User: The target is a DUF6883 domain-containing protein from Chloroflexota: MRIIGEVVIPPDKLSRYLLVWRPKSDKSQFLAQAGFTTQNTTDLDRALRRLVIENDAIPDRRDEYGQFVQIEGLLTGPSATLHVVIVWIRPANDARFRFVTLKPAR
The starting binder is a nanobody: EVQLVESGGGLVQAGGSLRLSCAASGSTFSRAAVGWYRQAPGKQRVVVASIGRSGTAQYSNSVKGRFTISRDNAKNTVYLQMNSLKPEDTAVYYCWLFLSISNRYWGQGTQVTVSS

Computed backbone of the complex, before any changes:
């Protein structure tokens, strides 16, 4: 399926989760390979939204929180391109898909 | 289990062309995203191109405009047409098949060498 319309990407997910080093499930070192840092979070926001526009969403599980979908694609940063899977949820009480996390597709 | 076999690599002069093929076993190809990585000597493996199950192609900036990815679901095969080849394109090229985060496969790779 294609996600139509705007998605929700909370700014804190970019600036305080994806781009900040963590002892477990760190995304920041992976994203830094493409040149994404806390100093260019708007570039990451745009790249994530481009992936939504350019790729099919594949339905995943549904639970009490909503419908999960995955988007596999190429995330182009300032210095390199990464192969990623983006996880989104459409909550039961919202028509908009919300960003959950990013994983390397490797 | 899916097996992926690349072919079409070889030695070519700069400015030349090659077409890589990757044949997939099993019945999952048409449901998968497929694509190509490459790894140059002493470098990290990087993504080159992908094509989704709906046929939407994506490229890294380094190959955009020169390479074309395509798929033939009837033959369970993904192709990479490489034109205007440069010495920096020298690498082992791996195809990959992606059904989900937990169901991903790589091939053994095919060597591409571009001489100046």
């Amino acid at each position: 399926m294609r996600i139509i319309g705007e998605v929700v990407i909370p700014p804190d997910k970019l600036s305080r989760y994806l781009l900040v080093w963590r002892p477990k499930s760190d995304k920041s070192q992976f994203l830094a390979q493409a040149g994404f840092t806390t100093q260019n979070t708007t570039d990451l926001d745009r790249a994530l939204r481009r992936l939504v526009i350019e790729n099919d969403a594949i339905p995943d599980r549904r639970d009490e929180y909503g419908q999960f979908v995955q988007i596999e694609g190429l995330l182009t940063g300032p210095s390199a391109t990464l192969h990623v899977v983006i996880v989104w949820i459409r909550p039961a009480n919202d028509a908009r898909f919300r960003f959950v996390t990013l994983k390397p597709a490797r | 289990e899916v097996q992926l076999v690349e072919s079409g690599g070889g030695l070519v002069q700069a400015g030349g062309s090659l077409r890589l093929s990757c044949a997939a076993s099993g019945s999952t190809f048409s449901r998968a995203a497929v694509g190509w990585y490459r790894q140059a000597p002493g470098k990290q493996r990087v993504v080159v191109a992908s094509i989704g199950r709906s046929g939407t192609a994506q490229y890294s900036n380094s190959v955009k405009g020169r390479f074309t990815i395509s798929r033939d679901n009837a033959k369970n095969t993904v192709y990479l047409q490489m034109n205007s080849l440069k010495p920096e394109d020298t690498a082992v090229y791996y195809c990959w098949l992606f059904l989900s985060i937990s169901n991903r496969y790589w091939g053994q790779g095919t060597q591409v060498t571009v001489s100046s």
Where do they meet?

Advisor: The site centres on a target strand carrying Glu72, Gly73 and Leu74, with His83 and Val85 nearby and polar Arg2, Glu54, Asn55 and Asp56 alongside. The nanobody's CDR2 covers Leu74 and the polar patch, CDR3 reaches Glu72 and Val85, and framework residues Tyr37 and Val47 rest on His83. Numbering is sequential along each chain and follows no antibody scheme. All structures and effects here are computed predictions, not measurements.

User: In the first round, does G52N/F98W/I101Q make the binder hold on more firmly?

Advisor: No, it is predicted to hold less firmly. In the starting CDR3, Phe98 lies against target Glu72 and Val85, and Ile101 against target Gln70 and Val85, while Gly52 in CDR2 has no stable contact. The variant cannot be placed reliably, so the cause is unclear. The start remains the running best.

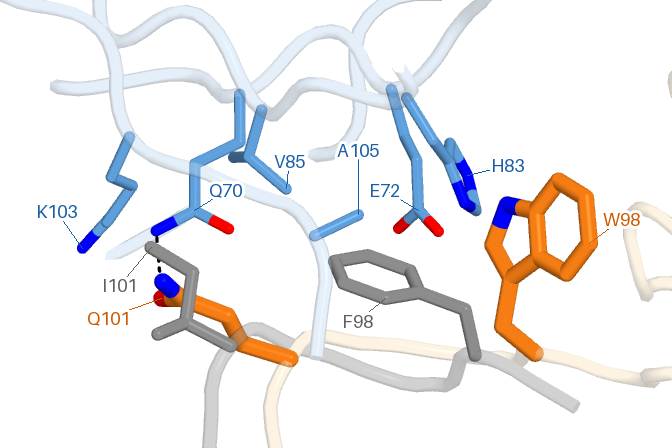
F98W and I101Q near target Gln70, Glu72 and Val85, with old side chains gray, new ones orange and target residues blue. In every panel, a dashed line is a polar contact in that particular model; the text counts only contacts that most of the models share.

User: Is A33N/Y59G/I101Q expected to keep, gain or lose binding?

Advisor: It is expected to gain, and becomes the running best. In CDR1, Ala33 only grazes target Glu72, whereas Asn33 hydrogen-bonds to it. Binder position 59 brushes target Leu74 either way, and Gln101 keeps target Val85 but gives up Gln70. An amide donating to an acidic residue is a plausible explanation, though no edit is isolated.

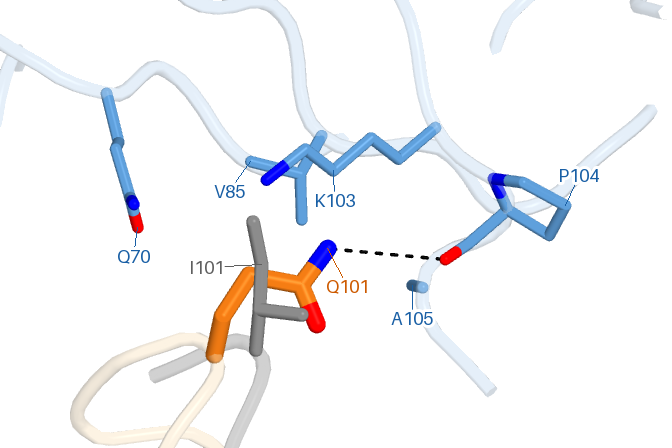
I101Q near target Gln70 and Val85.

User: Does S54N/Q58Y/F98Y make the binder stick better?

Advisor: No, predicted binding is far worse. In the running best's CDR2, Ser54 hydrogen-bonds to target Arg2, and Gln58 to target Asn55 and the backbone of Leu74, against which it also packs. The edits replace both along with Phe98, and no dependable pose remains to show which matters most.

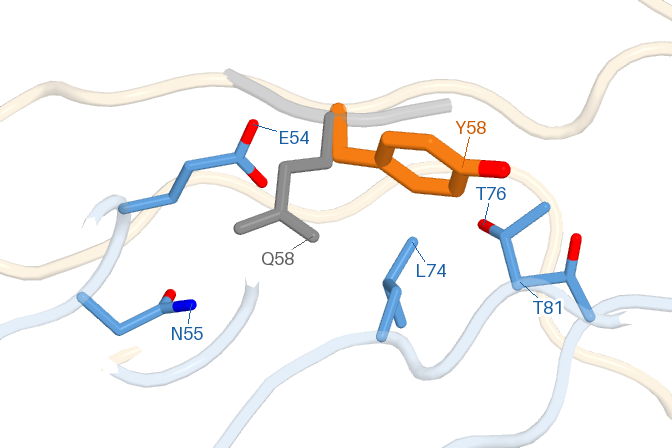
Q58Y laid onto the earlier design's pose, near target Asn55 and Leu74.

User: What happens to affinity with N33K/Q101A?

Advisor: Modelled affinity falls. Binder Lys33 forms a salt bridge with target Glu72 and hydrogen-bonds to its backbone and to Asn55. However, Ala101 loses the packing on target Val85, and binder Ser50 loses its packing on target Leu74. Those losses may outweigh the attractive charge pair.

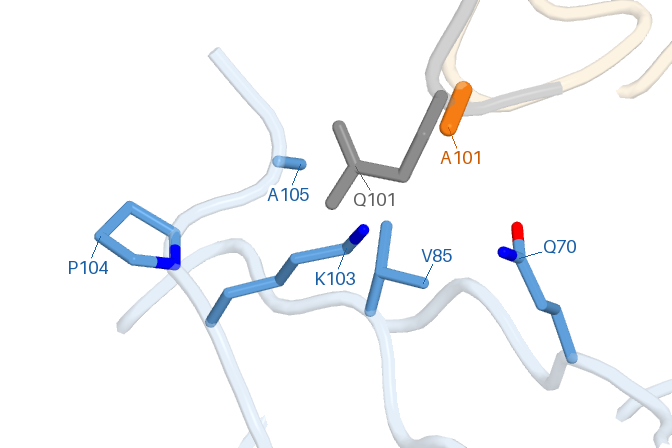
Q101A near target Gln70 and Val85.

User: Should we expect N33H to improve the binder?

Advisor: No, expect a large decline, with no trustworthy pose. This single edit replaces the Asn33 amide that bonds to target Glu72. Histidine can also donate a hydrogen bond, but its larger, rigid ring may not fit the geometry.

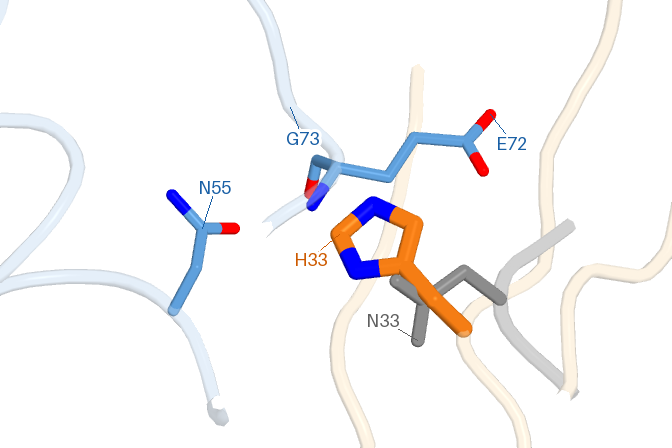
N33H near target Asn55, Glu72 and Gly73.

User: Quick check on R53S/S100G/Q101V: gain, loss, or wash?

Advisor: A predicted loss. In CDR2, Ser53 trades arginine's packing on target Ile58 for a hydrogen bond to Asp56. In CDR3, Gly100 only skims the target, while Val101 leaves target Val85 for packing and a backbone hydrogen bond with Gln70. The new polar contacts may not repay the hydrophobic ones lost.

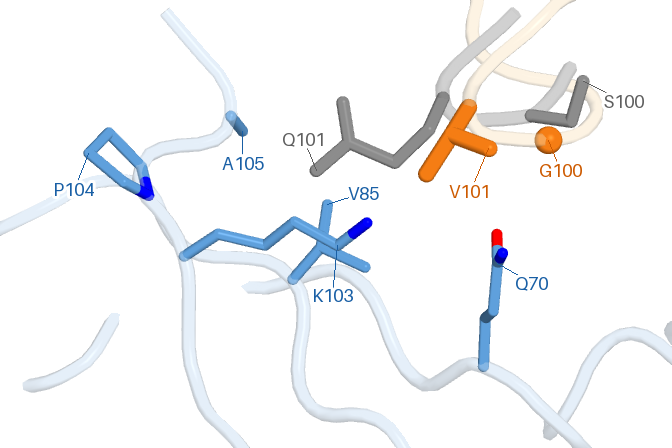
Q101V and S100G near target Gln70 and Val85.

User: With Q58F, does the binder grip more firmly?

Advisor: No, far less firmly in the prediction, and its placement becomes uncertain. Phenylalanine could in principle cover target Leu74, but it cannot reproduce the hydrogen bonds of binder Gln58. That suggests the position needs its amide or lacks room for a ring.

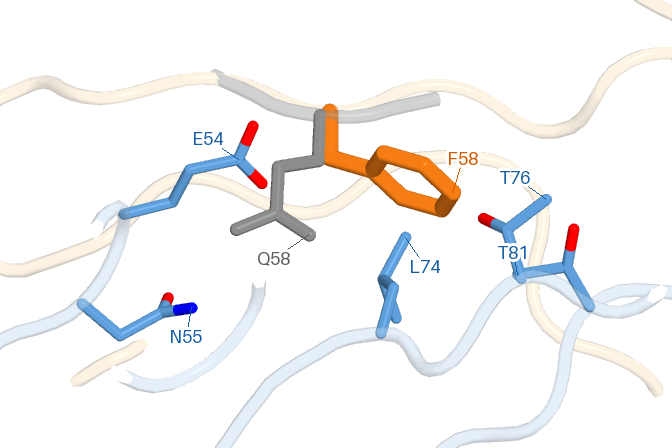
Q58F laid onto the earlier design's pose, near target Asn55 and Leu74.

User: Is F98I likely to keep, gain or lose binding?

Advisor: It is predicted to lose heavily, with no reliable pose. Isoleucine is still hydrophobic, so the way binder Phe98 lies against target Glu72 and Val85 probably depends on the ring's reach and flat shape.

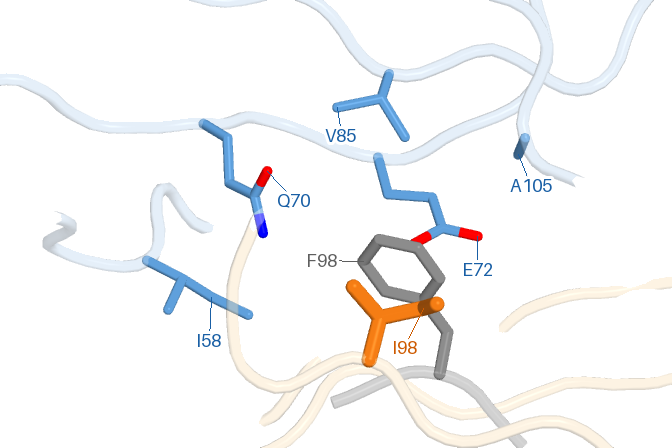
F98I near target Glu72 and Val85.

User: Does Q58F/F98S help the binder stick?

Advisor: No, computed binding is much worse, and the complex is unresolved. The binder gives up the amide that bonds to target Asn55 and Leu74, plus the ring over Glu72 and Val85. Q58F is already very damaging alone, so this round says little about serine.

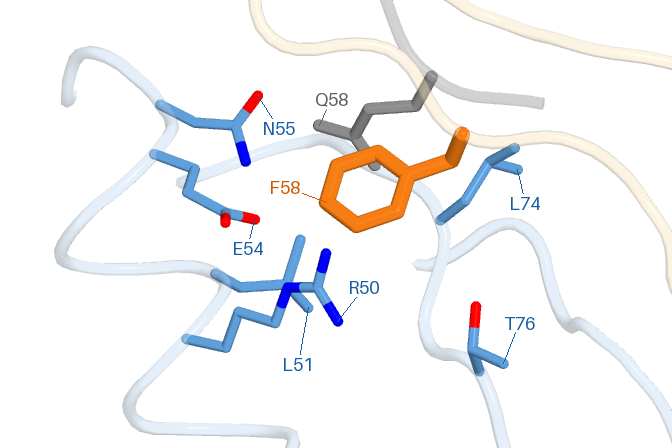
Q58F near target Glu54, Asn55 and Leu74.

User: How does affinity respond to F98N/S100Q/R104Y?

Advisor: Predicted affinity falls sharply. All three edits sit in CDR3, where Arg104 hydrogen-bonds to the backbone of target Ala105 and leans on Arg106, and Ser100 just reaches target Gln70. Losing the Phe98 ring may contribute, but without a credible pose the effects cannot be separated.

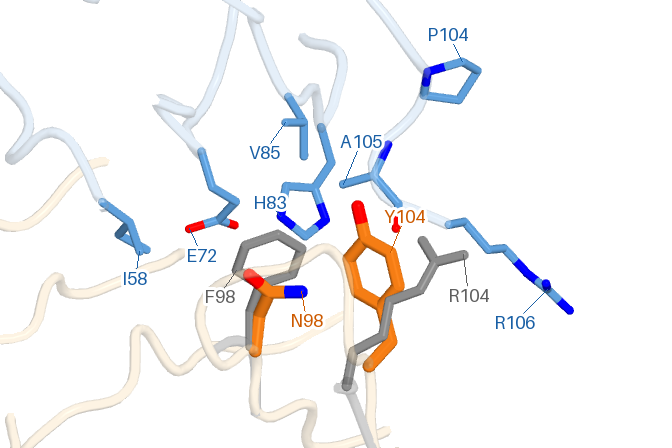
R104Y and F98N laid onto the earlier design's pose, near target Glu72, Val85, Ala105 and Arg106.

User: If we introduce S50L, should we expect improvement?

Advisor: Yes, improvement is expected, and S50L joins the running best. Ser50 in CDR2 touches target Leu74, while Leu50 extends across Gly73 as well. Glycine has no side chain, so it probably leaves room for a larger nonpolar group to settle against the strand.

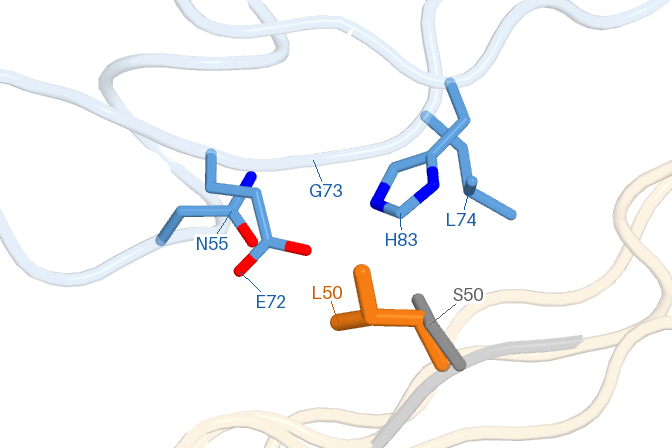
S50L near target Gly73 and Leu74.

User: L50S/F98Y: gain, loss, or wash?

Advisor: A modelled loss. Returning to Ser50 gives up target Gly73 and undoes the previous gain. Binder Tyr98 keeps target Glu72, but neither it nor Gln101 now packs against target Val85. The added hydroxyl may suit that nonpolar spot poorly, though the reversion alone could explain the result.

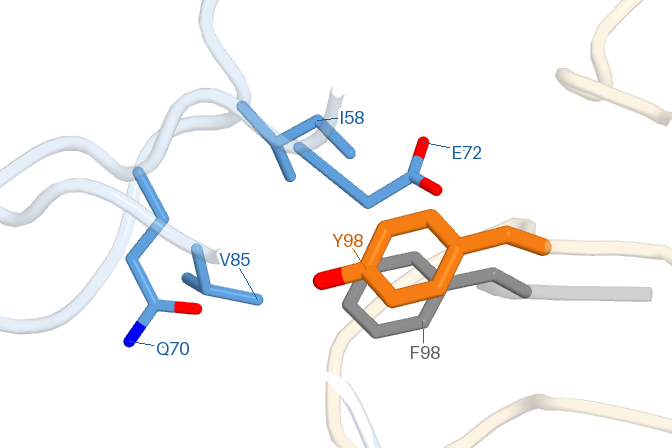
F98Y near target Glu72 and Val85.

User: Does W96T/L99M/R104W give a firmer hold?

Advisor: No, the predicted hold is far weaker, with no convincing pose. In CDR3, Trp96 covers target Glu72 and His83, Leu99 grazes target Ile58, and Arg104 bonds to the backbone of target Ala105. Shrinking the tryptophan plausibly removes a broad packing surface, but the other edits may share the blame.

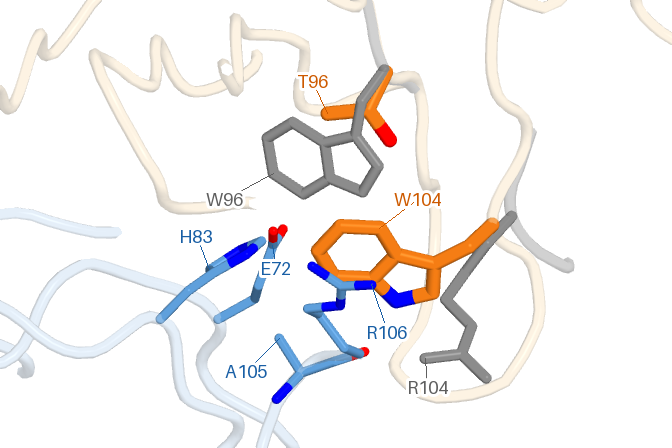
R104W and W96T laid onto the earlier design's pose, near target Glu72, His83 and Ala105.

User: What does N33R/F98W do to affinity?

Advisor: Computed affinity drops steeply. Binder Arg33 replaces the hydrogen bond to target Glu72 with a salt bridge, and Trp98 keeps target Glu72 but loses Val85. Although binder Leu50 gains target His83, Ser54 loses its bond to target Arg2, Gln58 its bond to target Leu74, and Gln101 its packing on target Val85. The bulkier side chains may shift the whole interface.

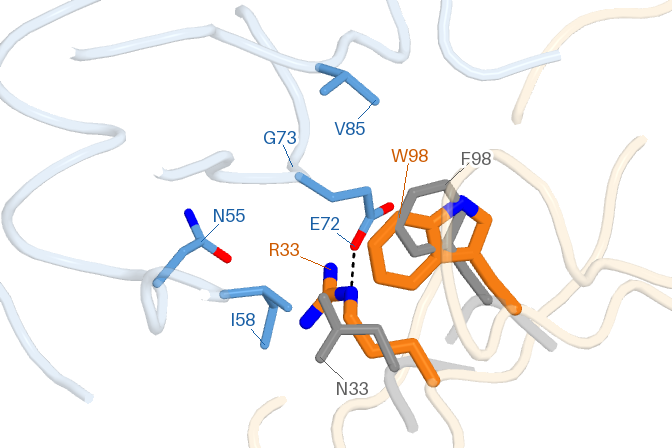
F98W and N33R near target Asn55, Glu72 and Val85.

User: Should L50F/L99M improve the binder?

Advisor: Yes, improvement is predicted, and both edits enter the running best. Phe50 spans target Glu72 as well as Gly73 and Leu74, while Met99 has no stable contact, making the ring the likelier cause. Binder Thr56 gains hydrogen bonds to target Arg2 and the Glu54 backbone, and binder Asn61 to the backbone of target Gly77. In exchange, Gln58 releases target Asn55, and Phe98 leaves target Glu72 and Val85.

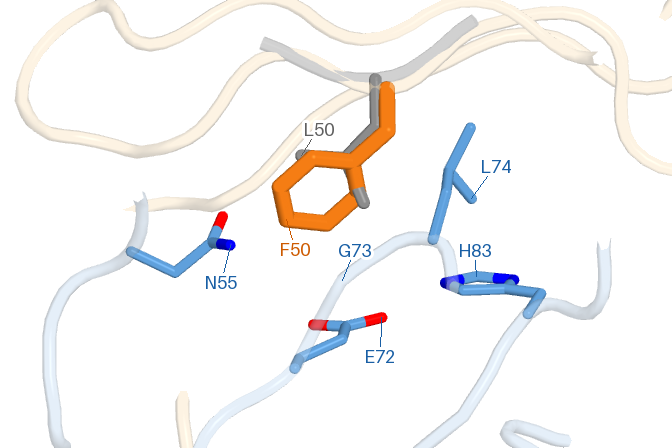
L50F near target Glu72, Gly73 and Leu74.

User: Is T28V/F50L/G52N a gain, a loss, or a wash?

Advisor: A predicted loss. Position 28 in CDR1 has no lasting contact either way. Leu50 keeps target Leu74 and reaches His83 but leaves Glu72 and Gly73. Binder Asn52 hydrogen-bonds to target Asn55 and the Glu54 backbone, while Thr56 loses target Arg2 and Glu54. Renewed packing by binder Phe98 and Gln101 apparently does not compensate.

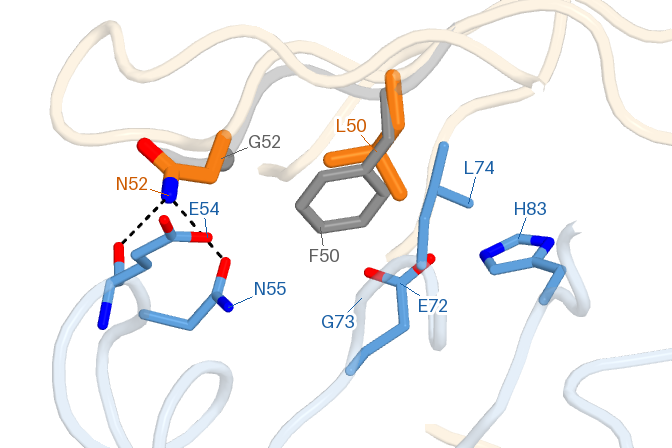
F50L and G52N near target Glu54, Asn55, Gly73 and Leu74.

User: With just F50L/G52N, is the hold any firmer than the running best's?

Advisor: No, it is modelled as less firm, so the decline does not require T28V. Leu50 again covers less of the target's Glu72 to Leu74 stretch, and Asn52 appears to take the backbone of target Glu54 away from Thr56.

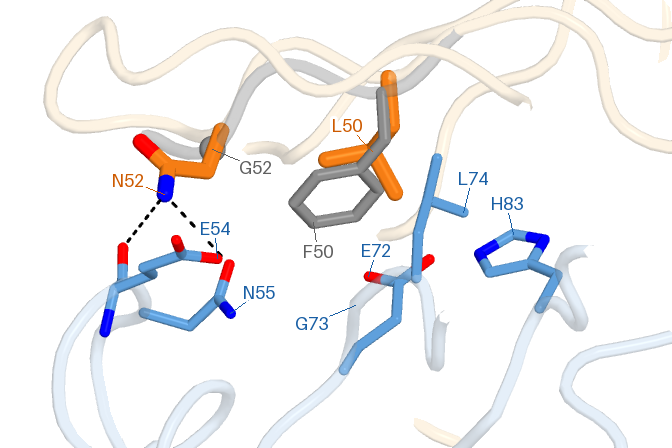
F50L and G52N near target Glu54, Glu72, Leu74 and His83.

User: Is G52N/M99L/S100G expected to keep, gain or lose binding?

Advisor: It is expected to keep about the same binding, and the running best stands. Asn52 again gains hydrogen bonds as Thr56 loses its own. Leu99 and Gly100 only brush target Ile58, and binder Arg53 leaves it for a salt bridge with target Asp56. Phe98 regains target Glu72, and the Gln101 backbone bonds to target Gln70. Since G52N is tolerated here with Phe50 present, F50L probably explains the previous two declines.

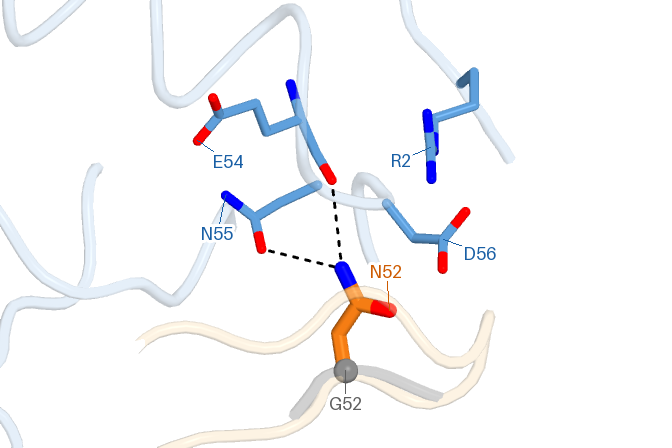
G52N near target Arg2, Glu54, Asn55 and Asp56.

User: Which design is best overall?

Advisor: It carries A33N/S50F/Y59G/L99M/I101Q: EVQLVESGGGLVQAGGSLRLSCAASGSTFSRANVGWYRQAPGKQRVVVAFIGRSGTAQGSNSVKGRFTISRDNAKNTVYLQMNSLKPEDTAVYYCWLFMSQSNRYWGQGTQVTVSS
It is predicted to bind far better than the start, with moderate confidence in the modelled interface.

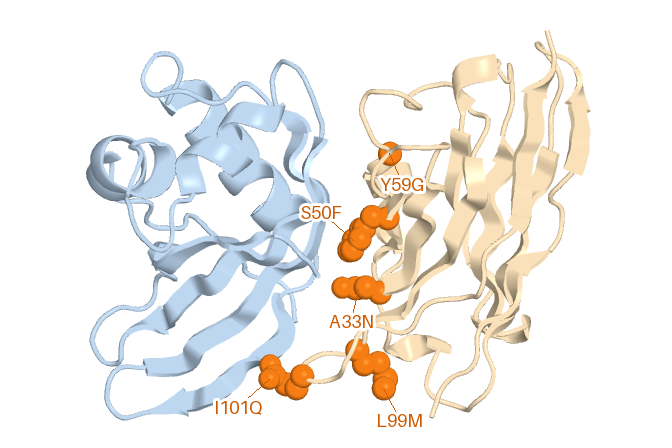
The final complex, with the target pale blue, the binder pale orange and side chains that differ from the start as orange spheres.

User: What does this target want from a binder?

Advisor: The predictions favor a large nonpolar side chain at binder position 50, apparently best as phenylalanine lying across target Glu72, Gly73 and Leu74. They favor amides around it, with Asn33 bonding to target Glu72 and Gln58 to the backbone of target Leu74.

Binder Tyr37, Val47 and Trp96 cover target His83, the small hydroxyl residues Ser54 and Thr56 serve the polar patch, and Arg104 ends up paired with target Glu72, though none of these is tested alone. Phe98 is worth keeping because every variant replacing it fares worse, even if the final contacts do not explain its value.

The predictions disfavor aromatic rings at binder position 58 and bulkier or positively charged residues at 33, although lysine and arginine appear there only alongside other edits. Avoid, too, pursuing a new salt bridge or hydrogen bond at the expense of existing contacts with target Leu74.